# Shaping a minibinder against EACC1

The target is EACC1, an effector-associated constant component from Streptomycetaceae. Its binding site combines an exposed strand edge with the helices on either side.

Target sequence: MLMRLRVDGEGAEDELRSLREWLLDDPDIRYYATISWDSAPPEPGEMGATEWLQLVTDNGWQVANFAVAYLAWRRTRRSGCELTIERNGITVTIKGISDTEIAEHIERSLSGE

Starting minibinder, 75 residues: SRRRREALERRIRAELQEIGDEIVAAIRKKYPGVRITVVMEKEVDEKTNIITLDLFILIGDLGLLIIIREKIPAN

Folding the sequences together gives this model.
Amino acid sequence: MLMRLRVDGEGAEDELRSLREWLLDDPDIRYYATISWDSAPPEPGEMGATEWLQLVTDNGWQVANFAVAYLAWRRTRRSGCELTIERNGITVTIKGISDTEIAEHIERSLSGE
Amino acid sequence: SRRRREALERRIRAELQEIGDEIVAAIRKKYPGVRITVVMEKEVDEKTNIITLDLFILIGDLGLLIIIREKIPAN
């Protein structure tokens, strides 16, 4: 199974390198996934190639394990980088959120349901 | 057709919820007692009729938002 990881924001390339080293030190990741670099061609209207980190695993590696590892790594960083994980047309984005944004999401959820 | 679109949407909602449940369980194992709010939202782009389904996982204690998203074409 293939997953692709992208970091967006200030210093994204350096942050993605740091994340790769962190993941390679995590035994829950290192022993179950092969990590490699990849570059995606730009989409229509997009400028330049996007750097991706690829994770390949044999046994349905749980996105949840990666999400927890990323959260631990993110606590060591000062930047507000956004992480995007892509698998089978599903994206998982992990980002920082302000108190204002939290209130907006809660308000919208109460109004929409 | 409307029936096919509704069946596909229902299947995708279940898939997003399953992924979300796994993530929430993993987060609670690592950070016991953290408060987590889960919200599902649907948006339809009027120009393209593309449907976006989002599961939001809000973790205010950690200042984090997780968005699990899938886009499907409308009929």
């Amino acid at each position: 199974m293939l997953m692709r990881l992208r970091v967006d924001g200030e210093g994204a390339e350096d942050e993605l390198r740091s994340l790769r080293e962190w993941l390679l030190d995590d035994p829950d990741i290192r022993y179950y996934a092969t990590i490699s670099w990849d570059s995606a061609p730009p989409e229509p209207g997009e400028m330049g190639a996007t750097e991706w980190l690829q994770l390949v695993t044999d046994n349905g590696w749980q996105v949840a394990n990666f999400a927890v590892a990323y959260l631990a790594w993110r606590r060591t960083r000062r930047s507000g980088c956004e992480l995007t994980i892509e698998r089978n047309g599903i994206t998982v984005t992990i980002k920082g959120i302000s108190d204002t944004e939290i209130a907006e999401h809660i308000e919208r959820s109460l109004s929409g349901e | 057709s409307r029936r096919r679109r509704e069946a596909l949407e229902r299947r995708i909602r279940a898939e997003l919820q399953e992924i979300g449940d796994e993530i929430v369980a993993a987060i609670r194992k690592k950070y016991p007692g953290v408060r987590i709010t889960v919200v599902m939202e649907k948006e339809v782009d009027e120009k393209t009729n593309i449907i976006t389904l989002d599961l939001f996982i809000l973790i205010g204690d950690l200042g984090l938002l997780i968005i699990i998203r899938e886009k499907i074409p409308a009929n």

The binder's third strand pairs with the target strand around Thr91 to Lys95. Its first helix lies against the target helix carrying Ala64 and Leu71, while its other strands face the target helix carrying Ile102 and His105. All structures and binding effects here come from computation, not experiment.

Each trial mutates the working design, the best one so far, and is compared with it. Residues belong to the binder unless marked as the target's.

## The paired strand and its neighbors

Trial 1. Loop residue Tyr31 touches target Leu71. In the third strand, Gly63 and Arg69 make backbone hydrogen bonds to target Ile97 and Thr91, and Glu70 rests on target Ile90. What does Y31W/G63R/R69Q/E70Q do?

Prediction: The set is advantageous and becomes the working design. Trp31 spreads over target Val68, Leu71, Ala72 and Arg75. Arg63 adds packing on target Ile97 and Ile102 and a salt bridge to target Asp99, though Glu41 loses its bridge to target Arg108. The glutamines preserve the old contacts. Broader packing and the new charge pair may explain the gain, but no mutation can be credited alone.

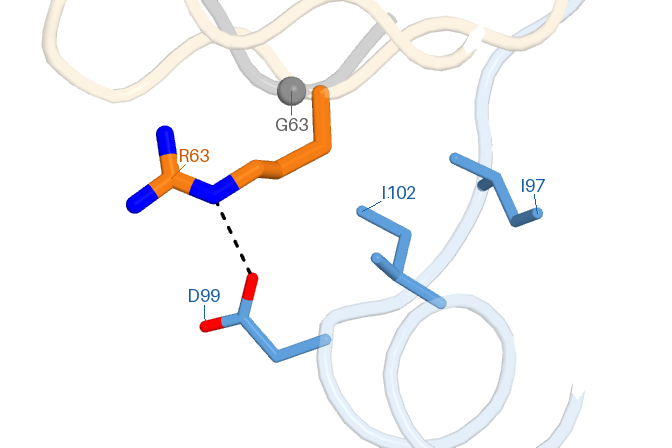
G63R beside target Ile97, Asp99 and Ile102, with the old side chain gray, the new one orange and target residues blue. Throughout, dashed lines are the polar contacts of just the one model drawn; some don't hold up in repeat predictions, and the text doesn't count them.

Trial 2. Leu16, in the first helix, only grazes target Ile90. How does the shorter side chain of L16V fare?

Prediction: It is tolerated, but not adopted. Val16 has no lasting target contact, and Glu15 also leaves target Ile90, suggesting that these contacts contribute little.

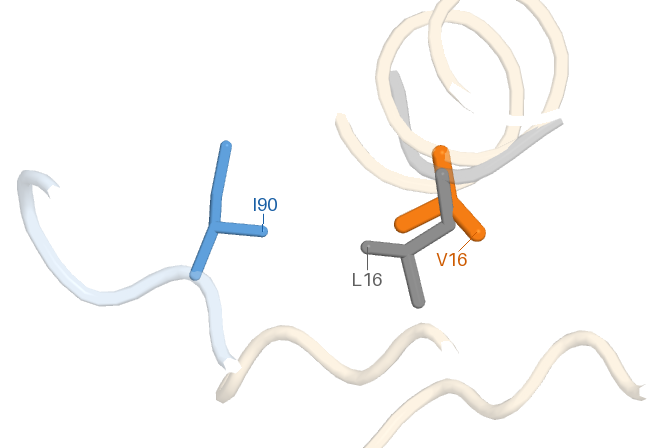
L16V near target Ile90.

Trial 3. Ile68, in the paired strand, sits against target Val92. What happens with I68Q?

Prediction: The mutation is severely damaging and is dropped. No reliable bound arrangement emerges. A likely reason is that a polar amide is costly to bury against a hydrophobic valine.

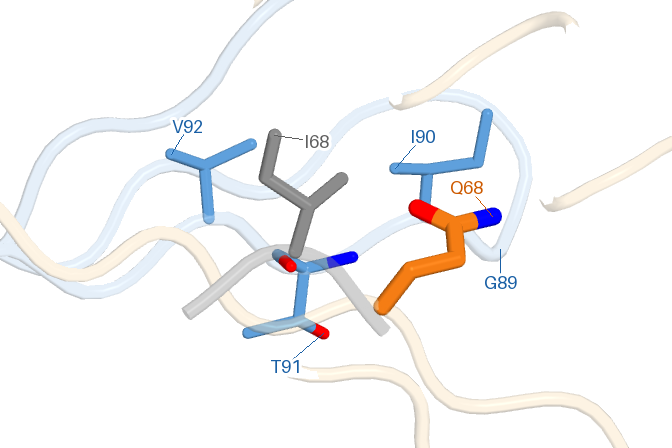
I68Q laid onto the earlier pose, with target Gly89, Ile90, Thr91 and Val92.

Trial 4. Arg63 pairs with target Asp99, while nearby Leu65 lies on target Lys95 and Ile97. What follows from R63T/L65Y?

Prediction: The pair is damaging and is set aside. Both positions keep their backbone bonds and packing partners, but threonine cannot form the salt bridge. That loss is a plausible cause, although the bulkier tyrosine could also contribute.

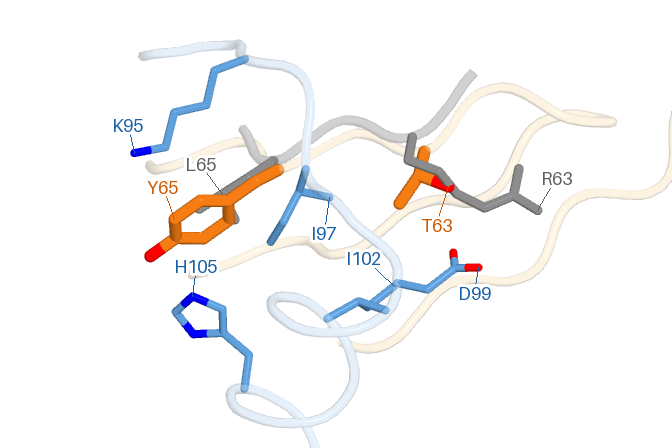
R63T/L65Y with target Lys95, Ile97, Asp99, Ile102 and His105.

Trial 5. Val39, in the first strand, touches target Ser109, and Ile67 shares a backbone bond with target Thr93. How does the more polar V39N/I67H compare?

Prediction: It is tolerated, leaving the working design unchanged. Asn39 only brushes target His105, while His67 keeps the backbone bond and packs against target Thr93. Position 67 may be permissive because its main contact uses the backbone.

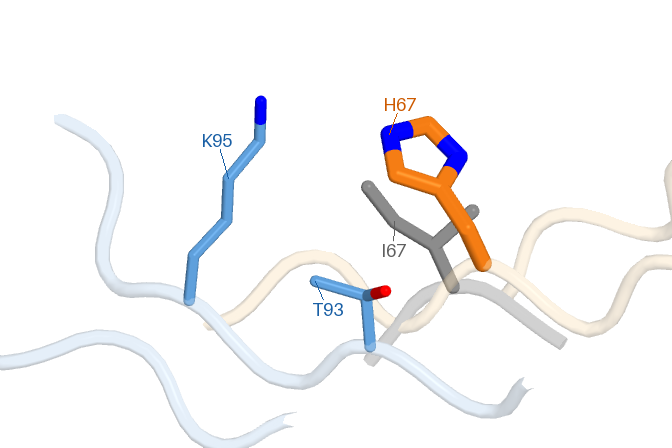
I67H beside target Thr93 and Lys95.

## Across the sheet and first helix

Trial 6. Glu22, in the first helix, lightly touches target Trp61 and Ala64, and Leu58, in the second strand, just reaches target Ile102. What comes of E22S/L58K?

Prediction: Together they are advantageous, and both are carried forward. Ser22 remains peripheral, while Lys58 settles against target Ile102. Val39 gains target Ile106 and Glu41 hydrogen-bonds to target His105, although Trp31 and Ile59 leave target Arg75. The sheet may sit better against the target helix, but neither mutation is tested alone.

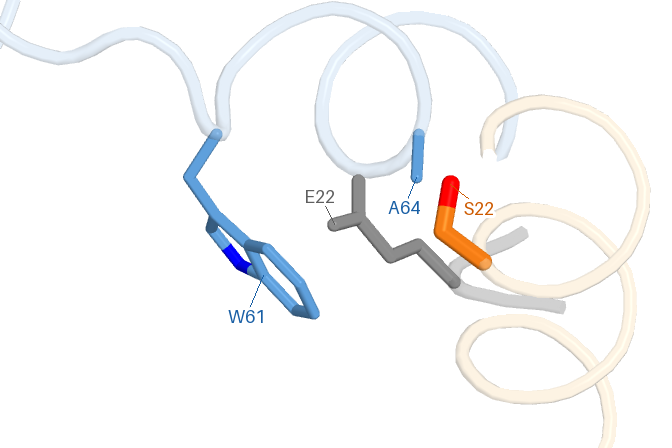
E22S near target Trp61 and Ala64.

Trial 7. Along the paired strand, Arg63 bridges to target Asp99 and Ile66 presses on target Ile94. What is the effect of R63F/I66S?

Prediction: This is severely damaging, yields no dependable complex and is discarded. Phenylalanine removes the charge, and serine puts a small polar group at a hydrophobic contact. Either or both could be responsible.

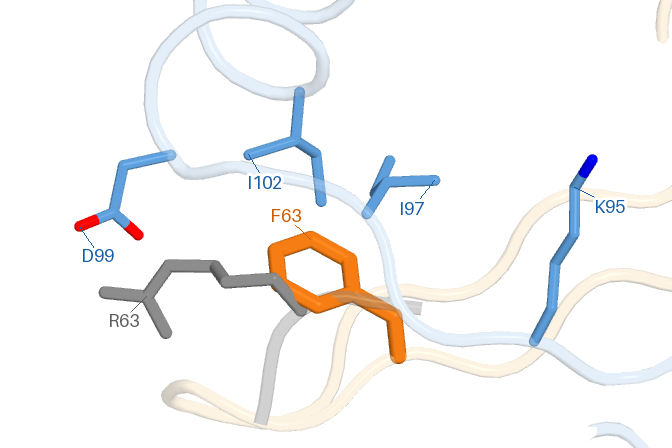
R63F laid onto the earlier pose, with target Lys95, Ile97, Asp99 and Ile102.

Trial 8. In the second strand, Phe56 covers target Ile97, Ile102 and His105, and Ile57 skims target Ile102. Ile66 and Ile67 meet target Ile94 and Thr93. Where does F56E/I57Q/I66V/I67N lead?

Prediction: The combination is damaging and is not kept. Val66 retains the packing and Asn67 the backbone bond, but Glu56 and Gln57 make no stable target contact. Replacing an aromatic ring with a charge at a largely hydrophobic patch is a likely contributor.

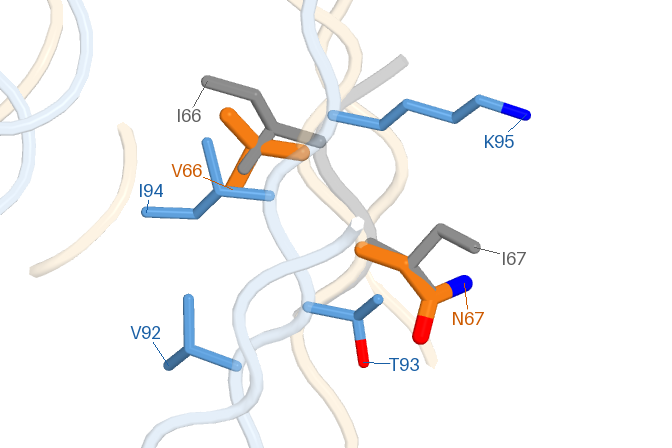
I66V/I67N along target Val92, Thr93, Ile94 and Lys95.

Trial 9. Helix residues Leu16 and Lys30 rest on target Ile90 and Val68, while Arg63 and Ile66 engage target Asp99 and Ile94. What about L16Y/K30T/R63I/I66R?

Prediction: The set is severely damaging and is rejected, with no convincing placement on the target. Burying arginine against target Ile94 while losing the salt bridge seems unfavorable, though the helix mutations may also matter.

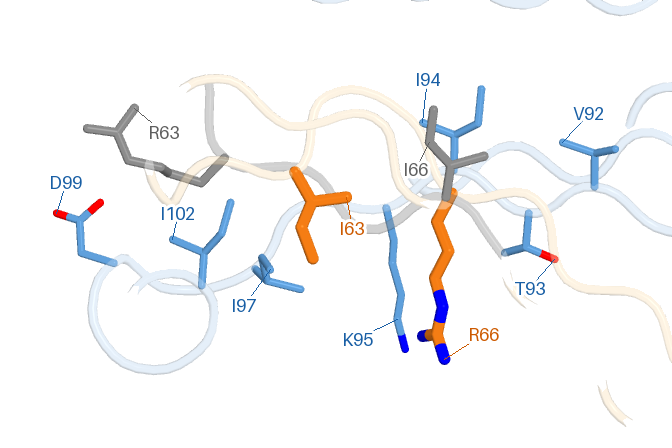
R63I/I66R laid onto the earlier pose, with target residues including Val92, Ile94, Ile97 and Asp99.

Trial 10. Ile19, in the first helix, leans on target Ile90. Does trimming it with I19V matter?

Prediction: The trim is tolerated, and Ile19 stays. Val19 only skims target Ile90 and Val92, so close packing here appears dispensable.

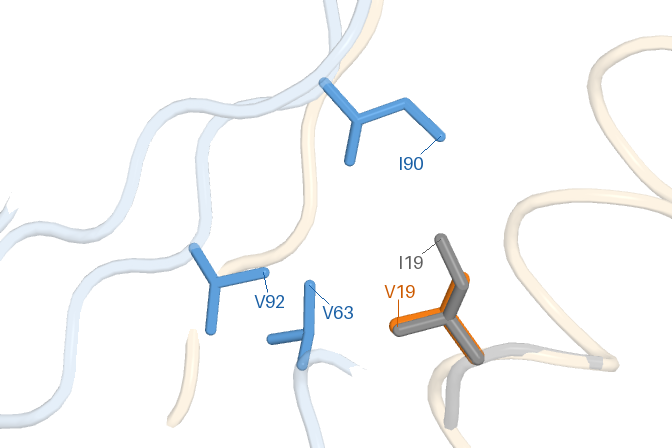
I19V near target Val63, Ile90 and Val92.

## Facing the target's C-terminal helix

Trial 11. Val39 now contacts target Ile106 and Ser109. What does the longer side chain of V39L bring?

Prediction: It is tolerated, with no gain to carry forward. Leu39 lies against target His105 and Ile106, while some contacts elsewhere lapse. This looks like an exchange of comparable packing.

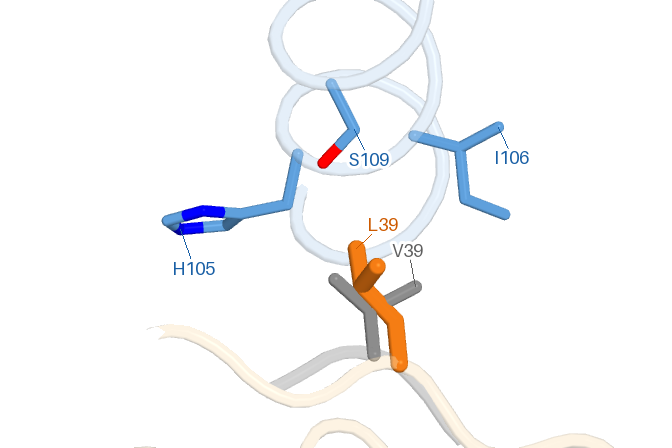
V39L with target His105, Ile106 and Ser109.

Trial 12. Arg63 packs against target Ile97 and Ile102 and pairs with target Asp99. How does R63K compare?

Prediction: Lysine is tolerated, though arginine remains in the working design. Lys63 keeps the backbone bond, the salt bridge and the contact with target Ile102. A long, positively charged side chain may therefore matter more than arginine's particular shape.

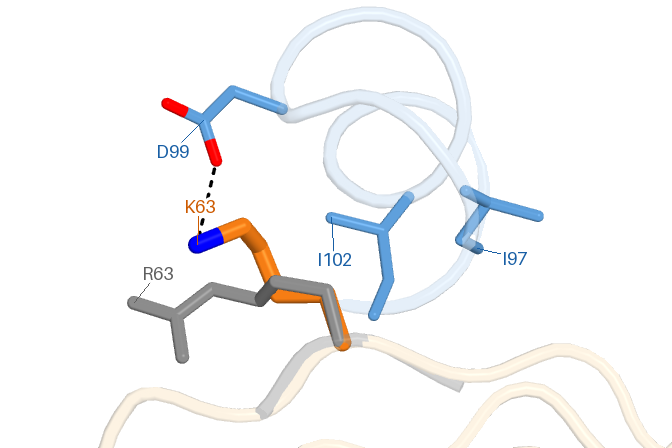
R63K beside target Ile97, Asp99 and Ile102.

Trial 13. Glu15, in the first helix, touches target Ile90, and Phe56 spans target Ile97, Ile102 and His105. What results from E15Y/F56H?

Prediction: The pair is severely damaging and is dropped. Tyr15 still meets target Ile90, although Leu16 no longer does, and His56 retains only target His105. As in trial 8, a more polar residue at 56 gives up hydrophobic packing. That may contribute, but the contacts do not explain why this loss is larger.

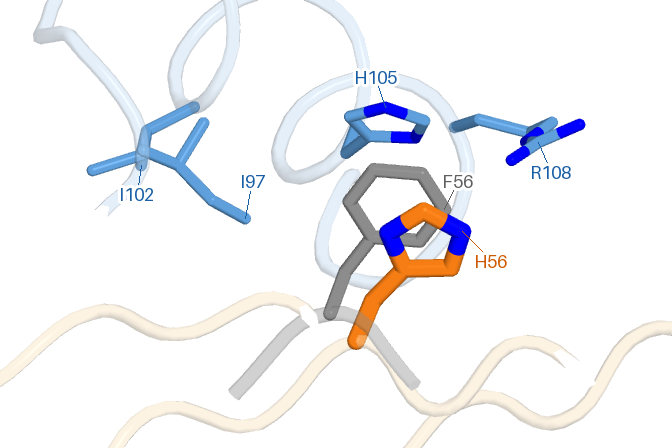
F56H with target Ile97, Ile102, His105 and Arg108.

## Where helix meets helix

Trial 14. Ile23, in the first helix, sits on target Ala64 and Ala67. What changes with I23M?

Prediction: Methionine is tolerated but not retained. It additionally reaches target Val63 and Val92, while Val39 and Glu41 lose contacts with the target's C-terminal helix. The gains and losses may cancel.

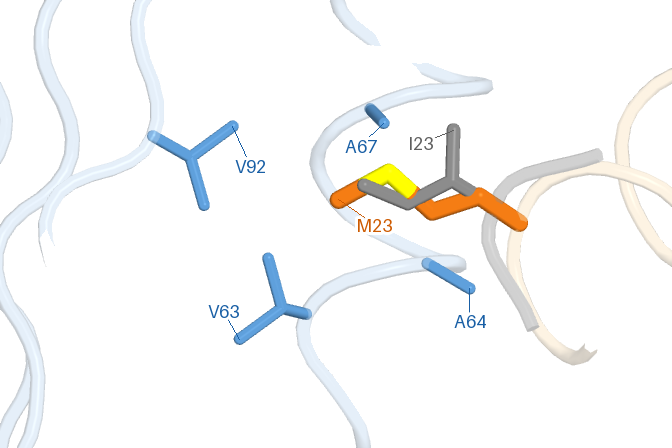
I23M among target Val63, Ala64, Ala67 and Val92.

Trial 15. Starting again from Ile23 against target Ala64 and Ala67, what does I23W do?

Prediction: Tryptophan is advantageous and joins the working design. Trp23 touches target Ala67, Val92 and Ile94, while Leu64 gains target Ile94 and Ile67 packs against target Thr93. Some contacts fade, including Phe56 with target Ile97. The broad, rigid ring probably fills the space between the target's helix and strand better than isoleucine or flexible methionine.

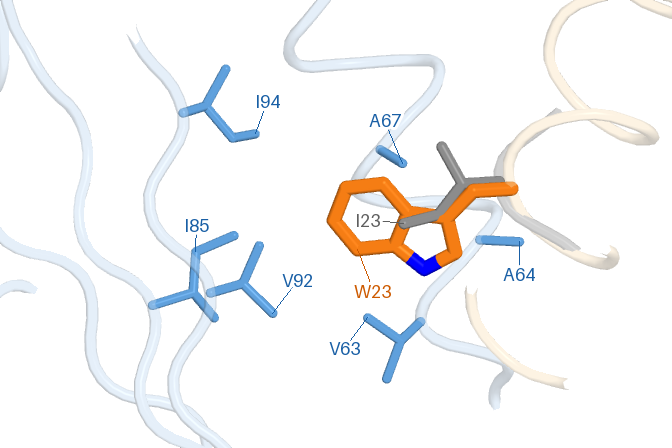
I23W among target Val63, Ala64, Ala67, Ile85, Val92 and Ile94.

## Around the edges of the interface

Trial 16. Ile59, in the second strand, grazes target Leu71, and Gln69 makes a backbone bond to target Thr91. How does I59L/Q69A fare?

Prediction: It is severely damaging, gives no trustworthy bound structure and is discarded. The contacts do not explain this, since alanine can make the same backbone bond. Both replacements favor strands less than the originals, so the binder's own sheet might suffer.

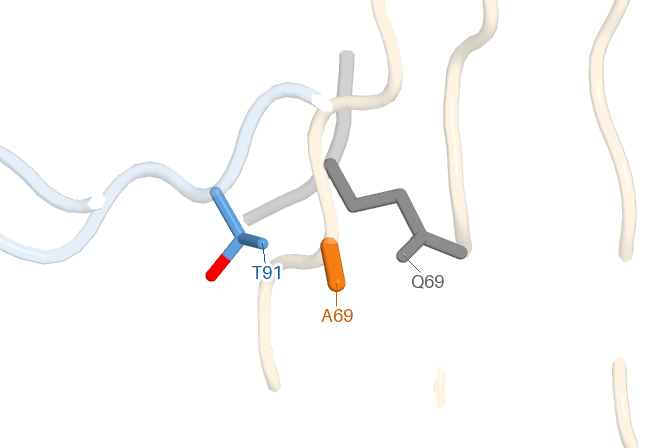
Q69A laid onto the earlier pose, beside target Thr91.

Trial 17. Ala26, in the first helix, lies just within reach of target Ala64 and Val68. What happens when A26M enlarges it?

Prediction: The mutation is damaging, so alanine stays. Met26 packs against target Ala64, Asn65 and Val68, and these added contacts do not account for the decline. The larger side chain may crowd the helices.

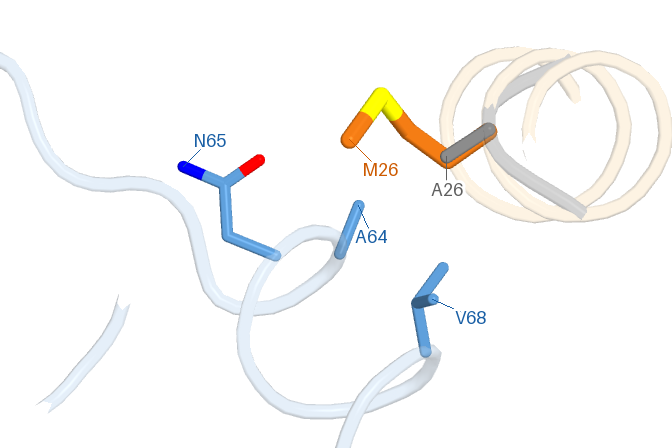
A26M with target Ala64, Asn65 and Val68.

## What EACC1 asks of a binder

The best design comes from trial 15 and carries E22S/I23W/Y31W/L58K/G63R/R69Q/E70Q. Together these mutations are predicted to be strongly advantageous over the start, with a confidently modelled interface.

Final sequence: SRRRREALERRIRAELQEIGDSWVAAIRKKWPGVRITVVMEKEVDEKTNIITLDLFIKIGDLRLLIIIQQKIPAN

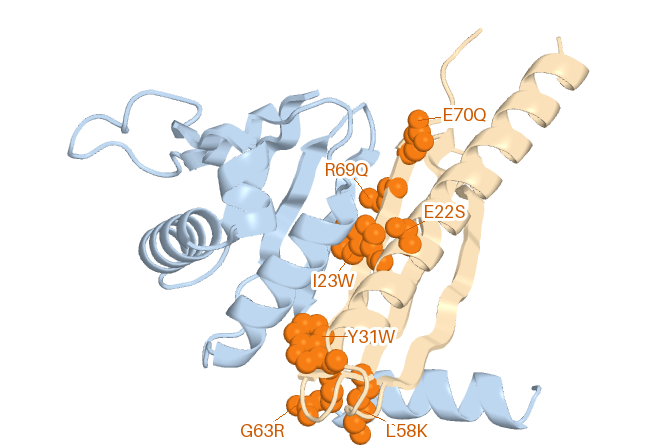
The whole final complex, with the target pale blue, the binder pale orange and side chains that differ from the start as orange spheres.

The predictions favor a binder strand whose backbone, at positions 63, 65, 67 and 69, pairs with target Ile97, Lys95, Thr93 and Thr91. Hydrophobic side chains at 66 and 68 cover target Ile94 and Val92. Position 63 suits arginine or lysine near target Asp99, although the final model shows packing there rather than a salt bridge.

Around that strand, they favor tryptophan at 23, the only improvement traced to a single mutation, and a small residue at 26. Trp31 and Phe56 appear useful against the flanking helices, on evidence from combined mutations. Positions 16, 19, 39 and 67 accept some variation.

The predictions argue against polar replacements at 68, and probably at 56 and 66, against changing 59 and 69 together to weaker strand formers, and against adding bulk at 26 simply because it makes more contacts.